Designing a Minibinder Against the Ribosomal Silencing Factor RsfS

The target is RsfS from Myxococcia, a protein that slows translation by binding the large ribosomal subunit and hindering its pairing with the small one. The chosen site sets a mixed chemical problem. Its middle is nonpolar and aromatic, which calls for close-fitting greasy side chains, but acidic residues are scattered around it, and these call for positive charge or at least for no added negative charge. A binder has to meet both demands from one small surface.

All structures and outcomes here were computed, with each replacement judged by a model's view of the interface; nothing was measured.

Target sequence: MALAAAAAGLDKKAMGVEIIDVAGKVDYADYLVLMTGHADRHVAAIADAVDEALGKQGYHAISIEGLPRGQWVLIDFVDIVVHVFLAETRALYDLDGLWMDAKRVRVPGT

Starting binder, 80 residues: RSLRRRAQIAAKLLARVSDDLDPEERREARRLLRRLMIFADVAEASRGGPLPRELFERAYEELVSILSKRLQEAAEEAQQ

Computed backbone of the complex, before any changes:
């Protein structure tokens, strides 16, 4: 599921794609998938592509936050949580830093 | 009091009344609790900007609204 979300983002030219293994560190997910778009429309396009790609595999989000604004989109698939940010917003919220000690999963094509 | 602590308290409250919620309310309450946990993490990591905390508070108010109605009804039934 996490690799499929990352691949969908890369297909839409997402930047800074990372998968963070948070299993045992939080109670709500096994993986966080972080991605960056260069503009609000790009962020929205990435988020839509992720939702569509996972939906075709039978994984349906239980909630989506941040559309249509496109500055920070959160997609909750239960086992994974996907965050799509503008670069400035990603730096501001700094989930990368919060989880700096967590393992990263290798993302093919990055 | 930290946002993570507030989310943990809300989780215990939901567990207490979960069986008394109808299925749609239970599903929505669990979705809101997940939002609390996620937004608490983002707010803790955040270097500024009020949005993660504002999203937490919005979800918290909605969750409490669902739970408080059922807690009040349960208390009234227990006194009969």
């Amino acid at each position: 599921m996490a690799l499929a979300a990352a691949a969908a983002g890369l297909d839409k030219k997402a930047m800074g794609v990372e998968i963070i293994d948070v299993a045992g560190k939080v109670d709500y997910a096994d993986y966080l998938v972080l991605m960056t778009g260069h503009a609000d429309r790009h962020v929205a396009a990435i988020a839509d592509a992720v939702d569509e790609a996972l939906g075709k595999q039978g994984y349906h989000a239980i909630s989506i936050e941040g559309l249509p604004r496109g500055q920070w989109v959160l997609i909750d698939f239960v086992d994974i949580v996907v965050h799509v940010f503008l670069a400035e917003t990603r730096a501001l919220y700094d989930l990368d830093g919060l989880w700096m000690d967590a393992k990263r999963v290798r993302v093919p094509g990055t | 009091r930290s946002l993570r602590r507030r989310a943990q308290i809300a989780a215990k409250l939901l567990a207490r009344v979960s069986d008394d919620l109808d299925p749609e309310e239970r599903r929505e309450a669990r979705r809101l609790l997940r939002r609390l946990m996620i937004f608490a993490d983002v707010a803790e990591a955040s270097r500024g900007g009020p949005l993660p905390r504002e999203l937490f508070e919005r979800a918290y108010e909605e969750l409490v609204s669902i739970l408080s109605k059922r807690l009040q009804e349960a208390a009234e039934e227990a006194q009969q």

On the target, W72, L74, V81, Y93, L95 and L98 form most of the nonpolar surface, Y28 sits at one side, and D27, E65, D76 and D94 supply the negative charge. The binder met this surface mainly with its second helix (R31 to A45), followed by a loop (S46 to G48) and the start of its third helix (P52, L55). Each step below was compared with the running best, which at first was the starting binder.

Step 1. The first replacements were V42D + A45L + R47K. Together they brought a large predicted loss, and the running best stayed as it was. In helix 2, V42 had lain against the target's W72, Y93 and L95, and A45 against L95 and L98. In the loop, R47 had paired with D94. The variant could not be placed reliably, so its new contacts are unknown. A likely factor is the negative charge that V42D put into a nonpolar area, though the three changes were not separated.

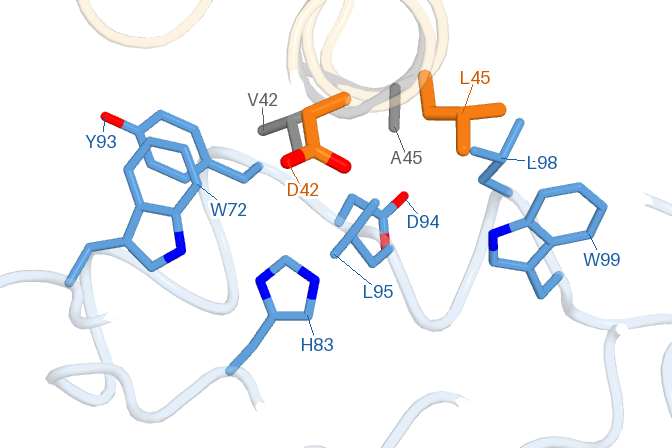
V42D + A45L, with the old side chains gray, the new ones orange and the target's residues blue, including W72, Y93, L95 and L98; the variant is laid onto the earlier design's pose. Here and below, any dashes link polar atoms that lie close in one sampled model; the text goes by what most predictions agree on, which may be fewer bonds.

Step 2. Next came R4S + I38E + P52L, and the model again predicted a large loss, so none was kept. I38, in helix 2, had filled a space beside the target's Y28, L74 and V81. P52, in helix 3, had rested on Y93, while R4, in helix 1, only grazed L98 and W99. No trustworthy pose was returned. Glutamate is a poor match for the nonpolar surroundings of position 38, which may have contributed, but the trio cannot be untangled.

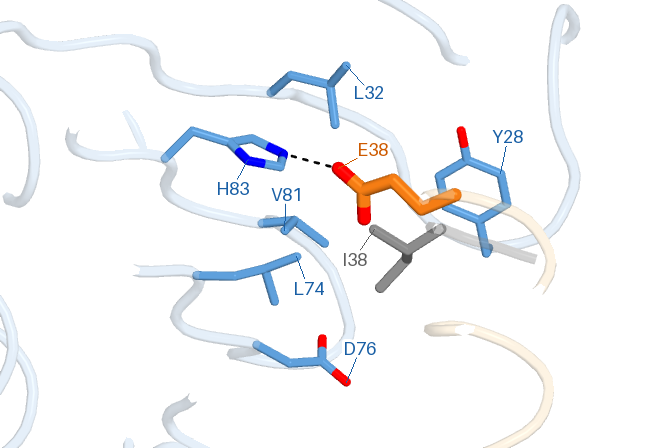
I38E, drawn with the target's Y28, L74, D76 and V81.

Step 3. R34S + R35F + G48A were replaced together. The result was a large predicted loss, and the running best did not change. In helix 2, R34 had used its side chain to hydrogen-bond to the backbone of the target's Y28 and V78, and had paired with D76. Its neighbor R35 had paired with E65. G48, in the loop, lightly met L92 and Y93. The variant's pose was unreliable. Serine is too short and uncharged to do arginine's work at 34, a plausible cause but not an isolated one.

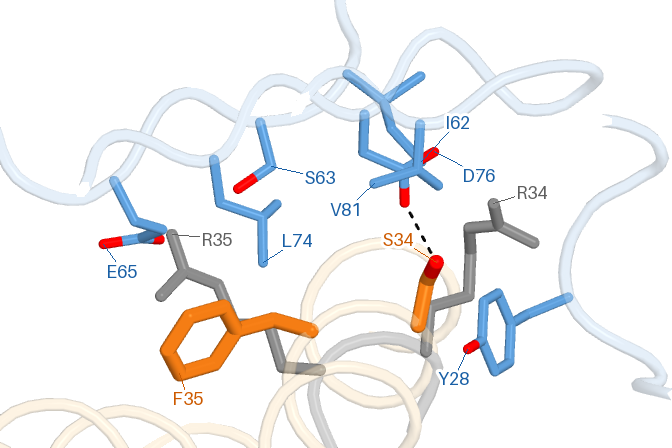
R34S + R35F, drawn with the target's Y28, E65, L74 and D76.

Step 4. R35N was tried alone, with essentially no predicted change, and it was not carried forward. The arginine's salt bridge to the target's E65 gave way to a hydrogen bond from asparagine to the same residue, and A45 lost its contact with L95. Since a neutral side chain did about as well, the charge pairing at position 35 was perhaps worth little in the model.

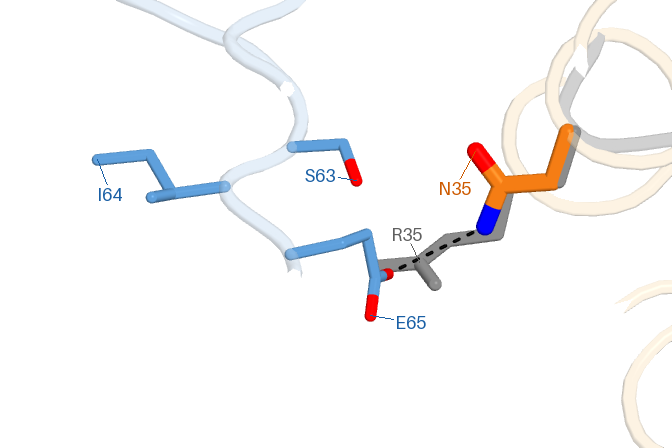
R35N, drawn with the target's S63, I64 and E65.

Step 5. G48S, a single replacement in the loop, gave a clear predicted loss and was dropped. Glycine had lightly met the target's L92 and Y93; serine kept only the light touch on L92. The neighboring R47 also lost its packing against L92. Glycine has no side chain, so even serine's small one may have disturbed a tight spot.

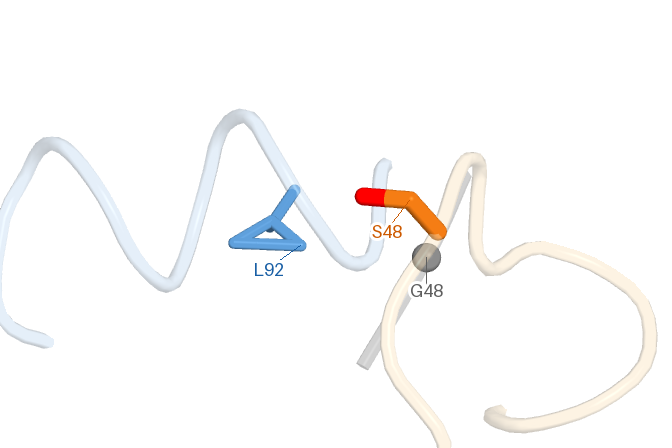
G48S, drawn with the target's L92.

Step 6. R4M left the prediction level with the running best, which was retained. This helix 1 residue sat at the rim, where arginine had only skimmed the target's L98 and W99. Methionine made no steady contact at all. A contact that slight probably contributed little, so there was little to lose.

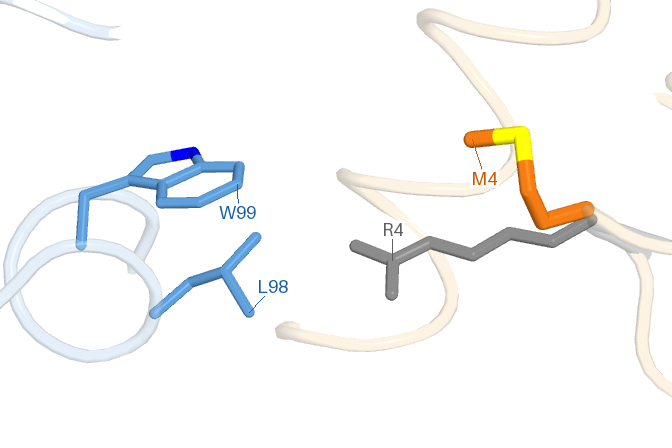
R4M, drawn with the target's L98 and W99.

Step 7. F39W, in the middle of helix 2, caused a large predicted loss and was rejected. Phenylalanine had lain against the target's W72 and L74. Tryptophan touched those two and also E65 and L67, yet contacts were lost nearby: V42 with Y93, A45 with L95, and the backbone-to-backbone hydrogen bond between S46 and Y93. The larger ring system may have pushed the helix away from its earlier fit. More contact at one position did not pay for losses at its neighbors.

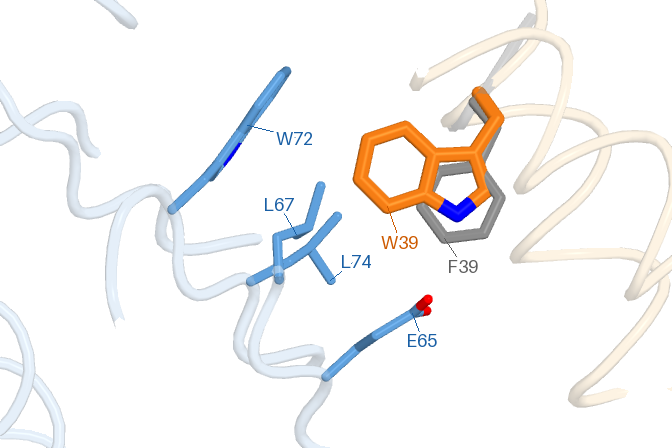
F39W, drawn with the target's E65, L67, W72 and L74.

Step 8. R35L was a clear predicted gain, and L35 was carried forward into the running best. The salt bridge from helix 2 to the target's E65 disappeared, and leucine lay against that residue instead. R31, one turn earlier, gained packing on I62 and a hydrogen bond to S63, although F39 lost L74 and A45 lost L95. Leucine is nonpolar and cheaper to bury than a charged arginine, which may explain the gain; the mixed contact changes do not settle it.

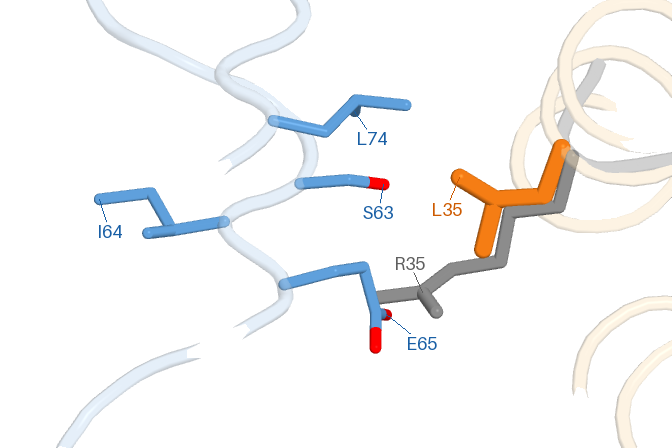
R35L, drawn with the target's S63, I64, E65 and L74.

Step 9. M37E, now on the background containing L35, produced a clear predicted loss and was not kept. M37 is at the Y28 side of helix 2, and glutamate still lay against the target's Y28. R47 even gained packing on D94. However, the new negative charge was close to the target's D27, and repulsion between like charges is the likely reason for the decline.

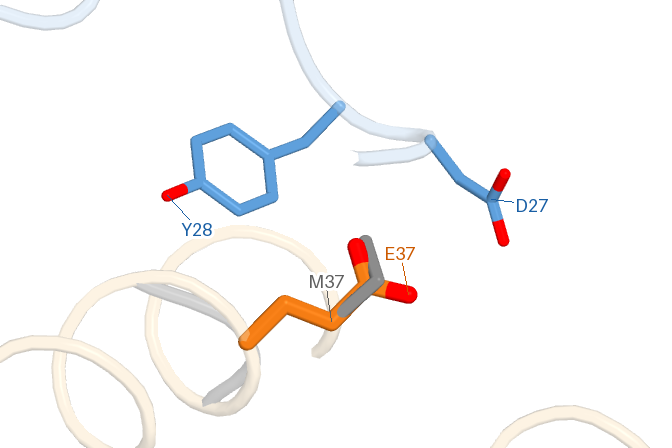
M37E, drawn with the target's D27 and Y28.

Step 10. L35I + I38N + A45E together led to a large predicted loss, leaving the running best alone. All three lie in helix 2. L35 had rested on the target's E65, I38 on Y28, L74 and V81, and A45 on L98. With no dependable pose, the replacements' contacts cannot be described. Two of them put polar or charged groups against largely nonpolar surface, a probable source of trouble, but the share of each is unknown.

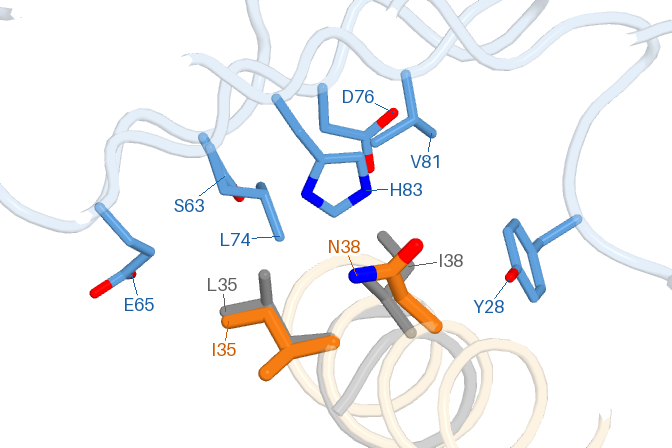
L35I + I38N, drawn with the target's Y28, E65, L74 and V81; the variant is laid onto the earlier design's pose.

Step 11. R1M + F39Y + E61R gave a clear predicted gain, and all three were carried forward. Only position 39 touched the target: tyrosine, like phenylalanine, lay against W72. Position 1, at the binder's start, and position 61, in helix 3, had no steady contact before or after. Elsewhere, R31 gained a salt bridge with the target's E65. Tyrosine keeps the aromatic ring that suits W72, but the contacts do not show which replacement produced the gain.

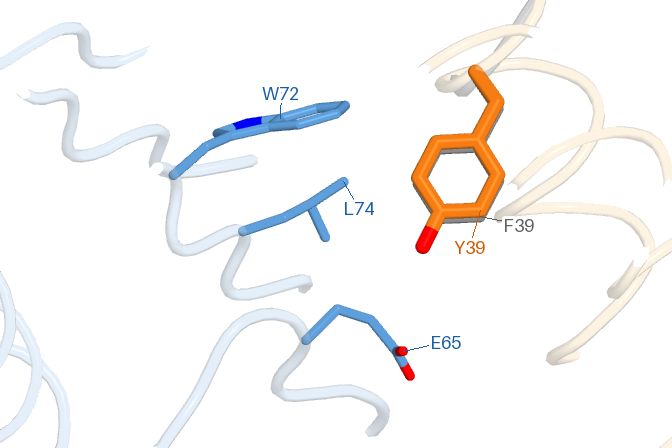
F39Y, drawn with the target's E65, W72 and L74.

Step 12. I38E + V42I + R47K ended in a large predicted loss, so the running best was unchanged. This time the pose was readable. E38 still touched the target's Y28, L74 and V81, but its negative charge sat near D76. I42 kept V42's contacts with W72, Y93 and L95. K47 lost everything R47 had made: the backbone hydrogen bond with L92, the packing on L92 and D94, and the salt bridge with D94. S46 also lost its backbone bond to Y93, while P52 gained W72. Charge repulsion at 38 and the lost loop contacts are both reasonable suspects.

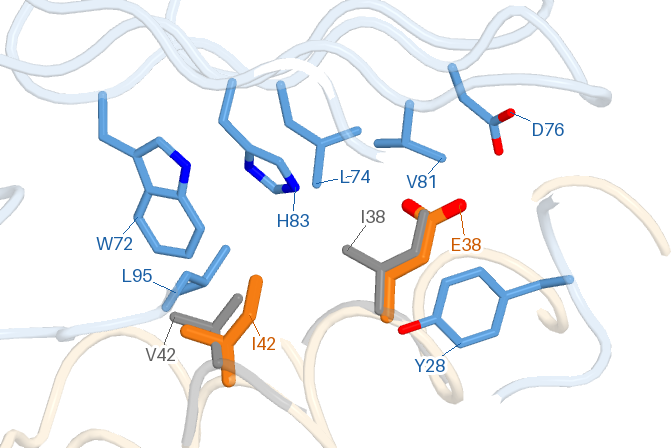
I38E + V42I, drawn with the target's Y28, W72, L74, D76 and L95.

Step 13. L51E, at the start of helix 3, made no real difference to the prediction and was set aside. Leucine had only brushed the target's W72 and Y93. Glutamate formed a salt bridge with R69 and a hydrogen bond to Y93, as its negative charge would allow. Why these new contacts brought no predicted benefit is not clear from the structure.

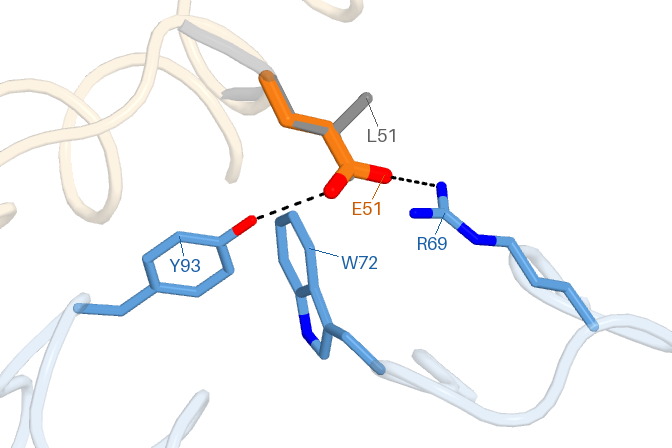
L51E, drawn with the target's R69, W72 and Y93.

Step 14. L36V was neutral in the prediction, and L36 remained. Though position 36 is in helix 2, neither side chain reached the target. R31 did lose its packing on the target's S63. Valine is a little smaller than leucine but equally nonpolar, so a modest effect at a position away from the interface is unsurprising.

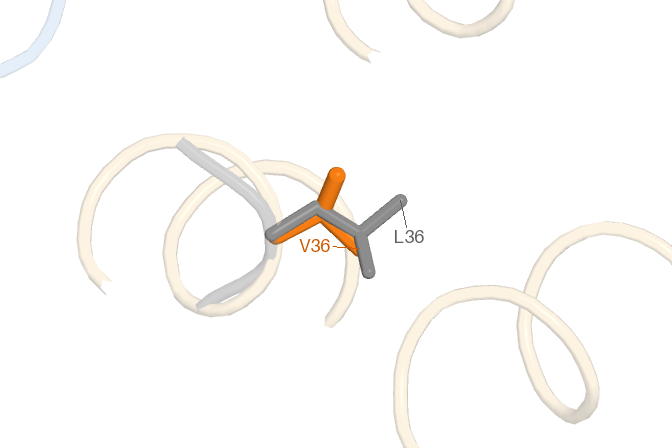
L36V, with no target residue close enough to be drawn.

Step 15. L35F + R47G + G48N brought a large predicted loss, and none was adopted. L35 had lain against the target's E65 and L74; F35 met S63 and E65 instead, and R31 lost its hydrogen bond to S63. In the loop, G47 gave up all of R47's contacts with L92 and D94, and N48 lost G48's light touches on L92 and Y93. Glycine has no side chain with which to answer D94's charge, which probably hurt, but the changes came as a set.

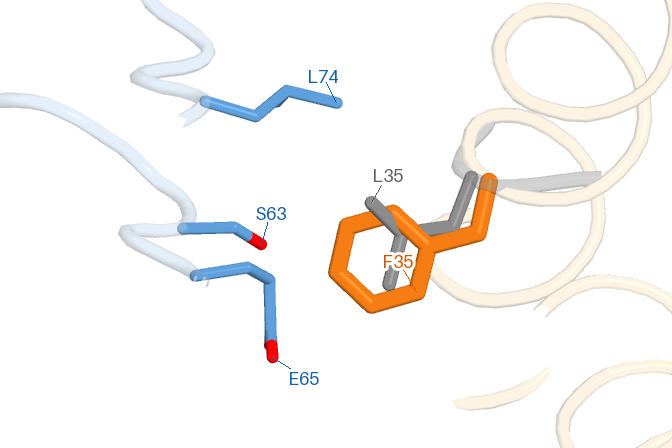
L35F, drawn with the target's S63, E65 and L74.

Step 16. A78V, near the end of helix 3, scarcely moved the prediction and was not adopted. Neither alanine nor valine had a steady contact with the target. The replacement added a little nonpolar bulk far from the interface, which fits the flat result.

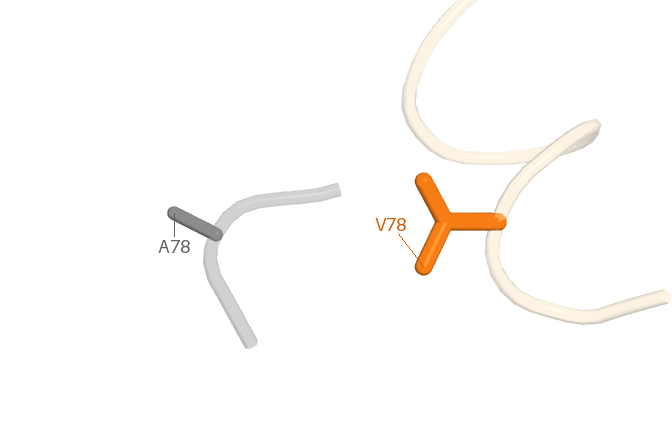
A78V, with no target residue close enough to be drawn; the old binder is laid onto the new pose.

Step 17. M37F + G48A + L55M made a large predicted loss, and the running best was held. F37 still rested on the target's Y28, as methionine had. A48 kept a faint touch on L92 but lost Y93. In helix 3, M55 gave up L55's packing on W72 for a slight brush with E65. P52 gained W72, while S46 lost its backbone bond to Y93. The weaker cover over W72 may have mattered, but no single replacement can be blamed.

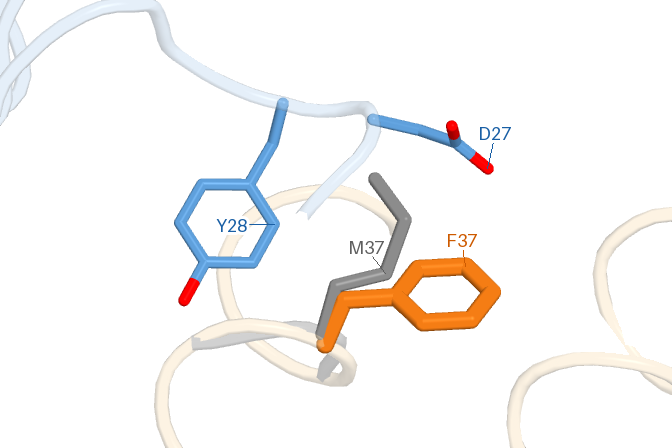
M37F, drawn with the target's D27 and Y28.

Step 18. R31K + M37L + R47T resulted in a clear predicted loss and went no further. K31 kept only the packing on the target's S63, losing I62, the hydrogen bond to S63 and the salt bridge with E65. L37 stayed against Y28. T47 kept the backbone bond with L92 and added a side-chain hydrogen bond to that residue's backbone, but lost the packing on L92 and D94 and the salt bridge with D94. Threonine is neutral and cannot pair with D94, a likely part of the cost.

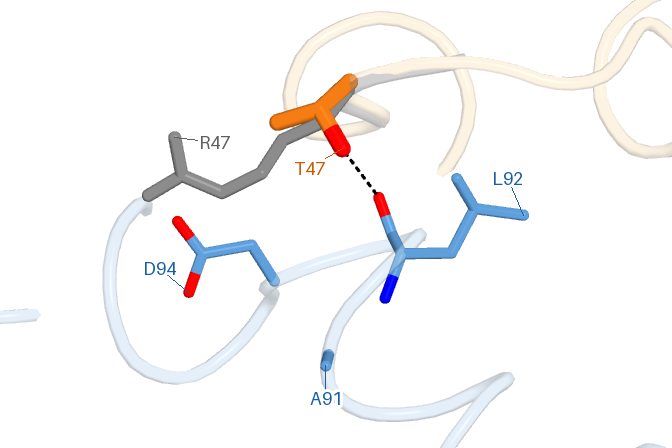
R47T, drawn with the target's A91, L92 and D94.

Step 19. E73D, in helix 3, had no noticeable predicted effect, and E73 was retained. Neither side chain steadily touched the target. Aspartate keeps glutamate's negative charge and is only slightly shorter, so little change would be expected.

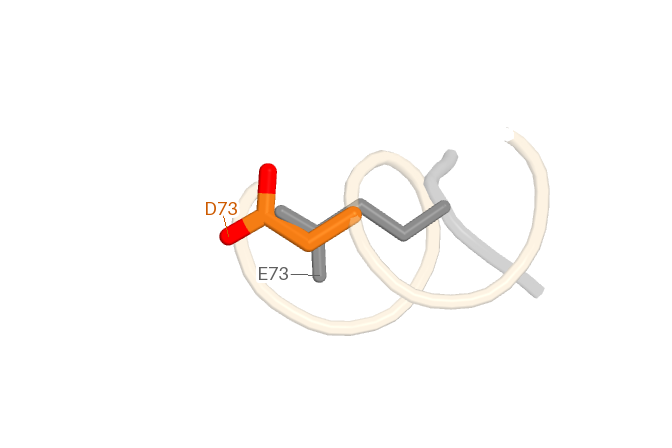
E73D, with no target residue close enough to be drawn.

The overall best was therefore the design reached at step 11, which carries R1M, R35L, F39Y and E61R. Its predicted improvement over the starting binder was large.

Final binder: MSLRRRAQIAAKLLARVSDDLDPEERREARRLLRLLMIYADVAEASRGGPLPRELFERAYRELVSILSKRLQEAAEEAQQ

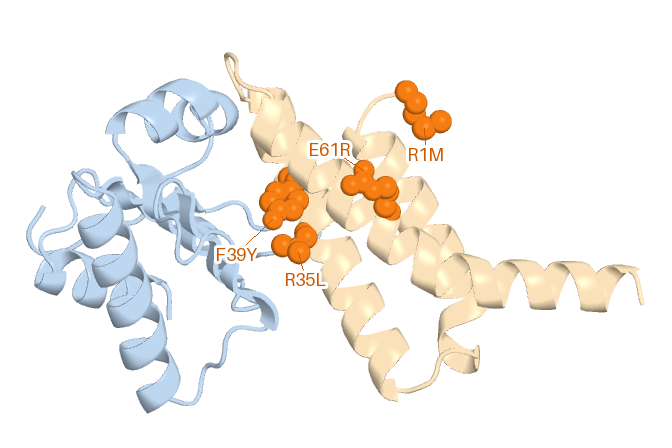
The whole final complex, with the target pale blue, the binder pale orange and the side chains that differ from the start shown as orange spheres.

What this target wants from a binder, as far as these predictions go, is a nonpolar helix face with arginines at its edges. At position 35 they favor leucine, the one replacement there that gained alone; asparagine was neutral, and isoleucine and phenylalanine appeared only in losing groups. Position 39 favors a single aromatic ring against the target's W72. Tyrosine was part of a gaining group, so its own credit is uncertain, whereas tryptophan lost alone.

Positions 38, 42 and 45 met nonpolar surface and appear to want isoleucine, valine and small alanine. Every replacement tried there came in a losing group, even V42I, which kept its contacts, so these preferences are provisional. At position 37, near D27, the predictions favor an uncharged side chain: glutamate lost alone, while leucine and phenylalanine kept the contact with Y28 but were never tested alone.

Arginine looks best at 31, 34 and 47, facing E65, D76 and D94. Lysine at 31 and 47 occurred only in losing groups, so positive charge by itself may not be enough. Glycine is favored at 48, since serine lost alone. P52 and L55 cover Y93 and W72 and seem worth keeping, though they too were changed only in groups. D41 and S46 also touch the target but were never replaced.

The main things to avoid are negative charge near D27 or D76, oversized rings at 39 and side chains at 48. Positions at the rim or out of contact, such as 4, 36, 73 and 78, tolerated the single replacements tried, and offered no predicted gain.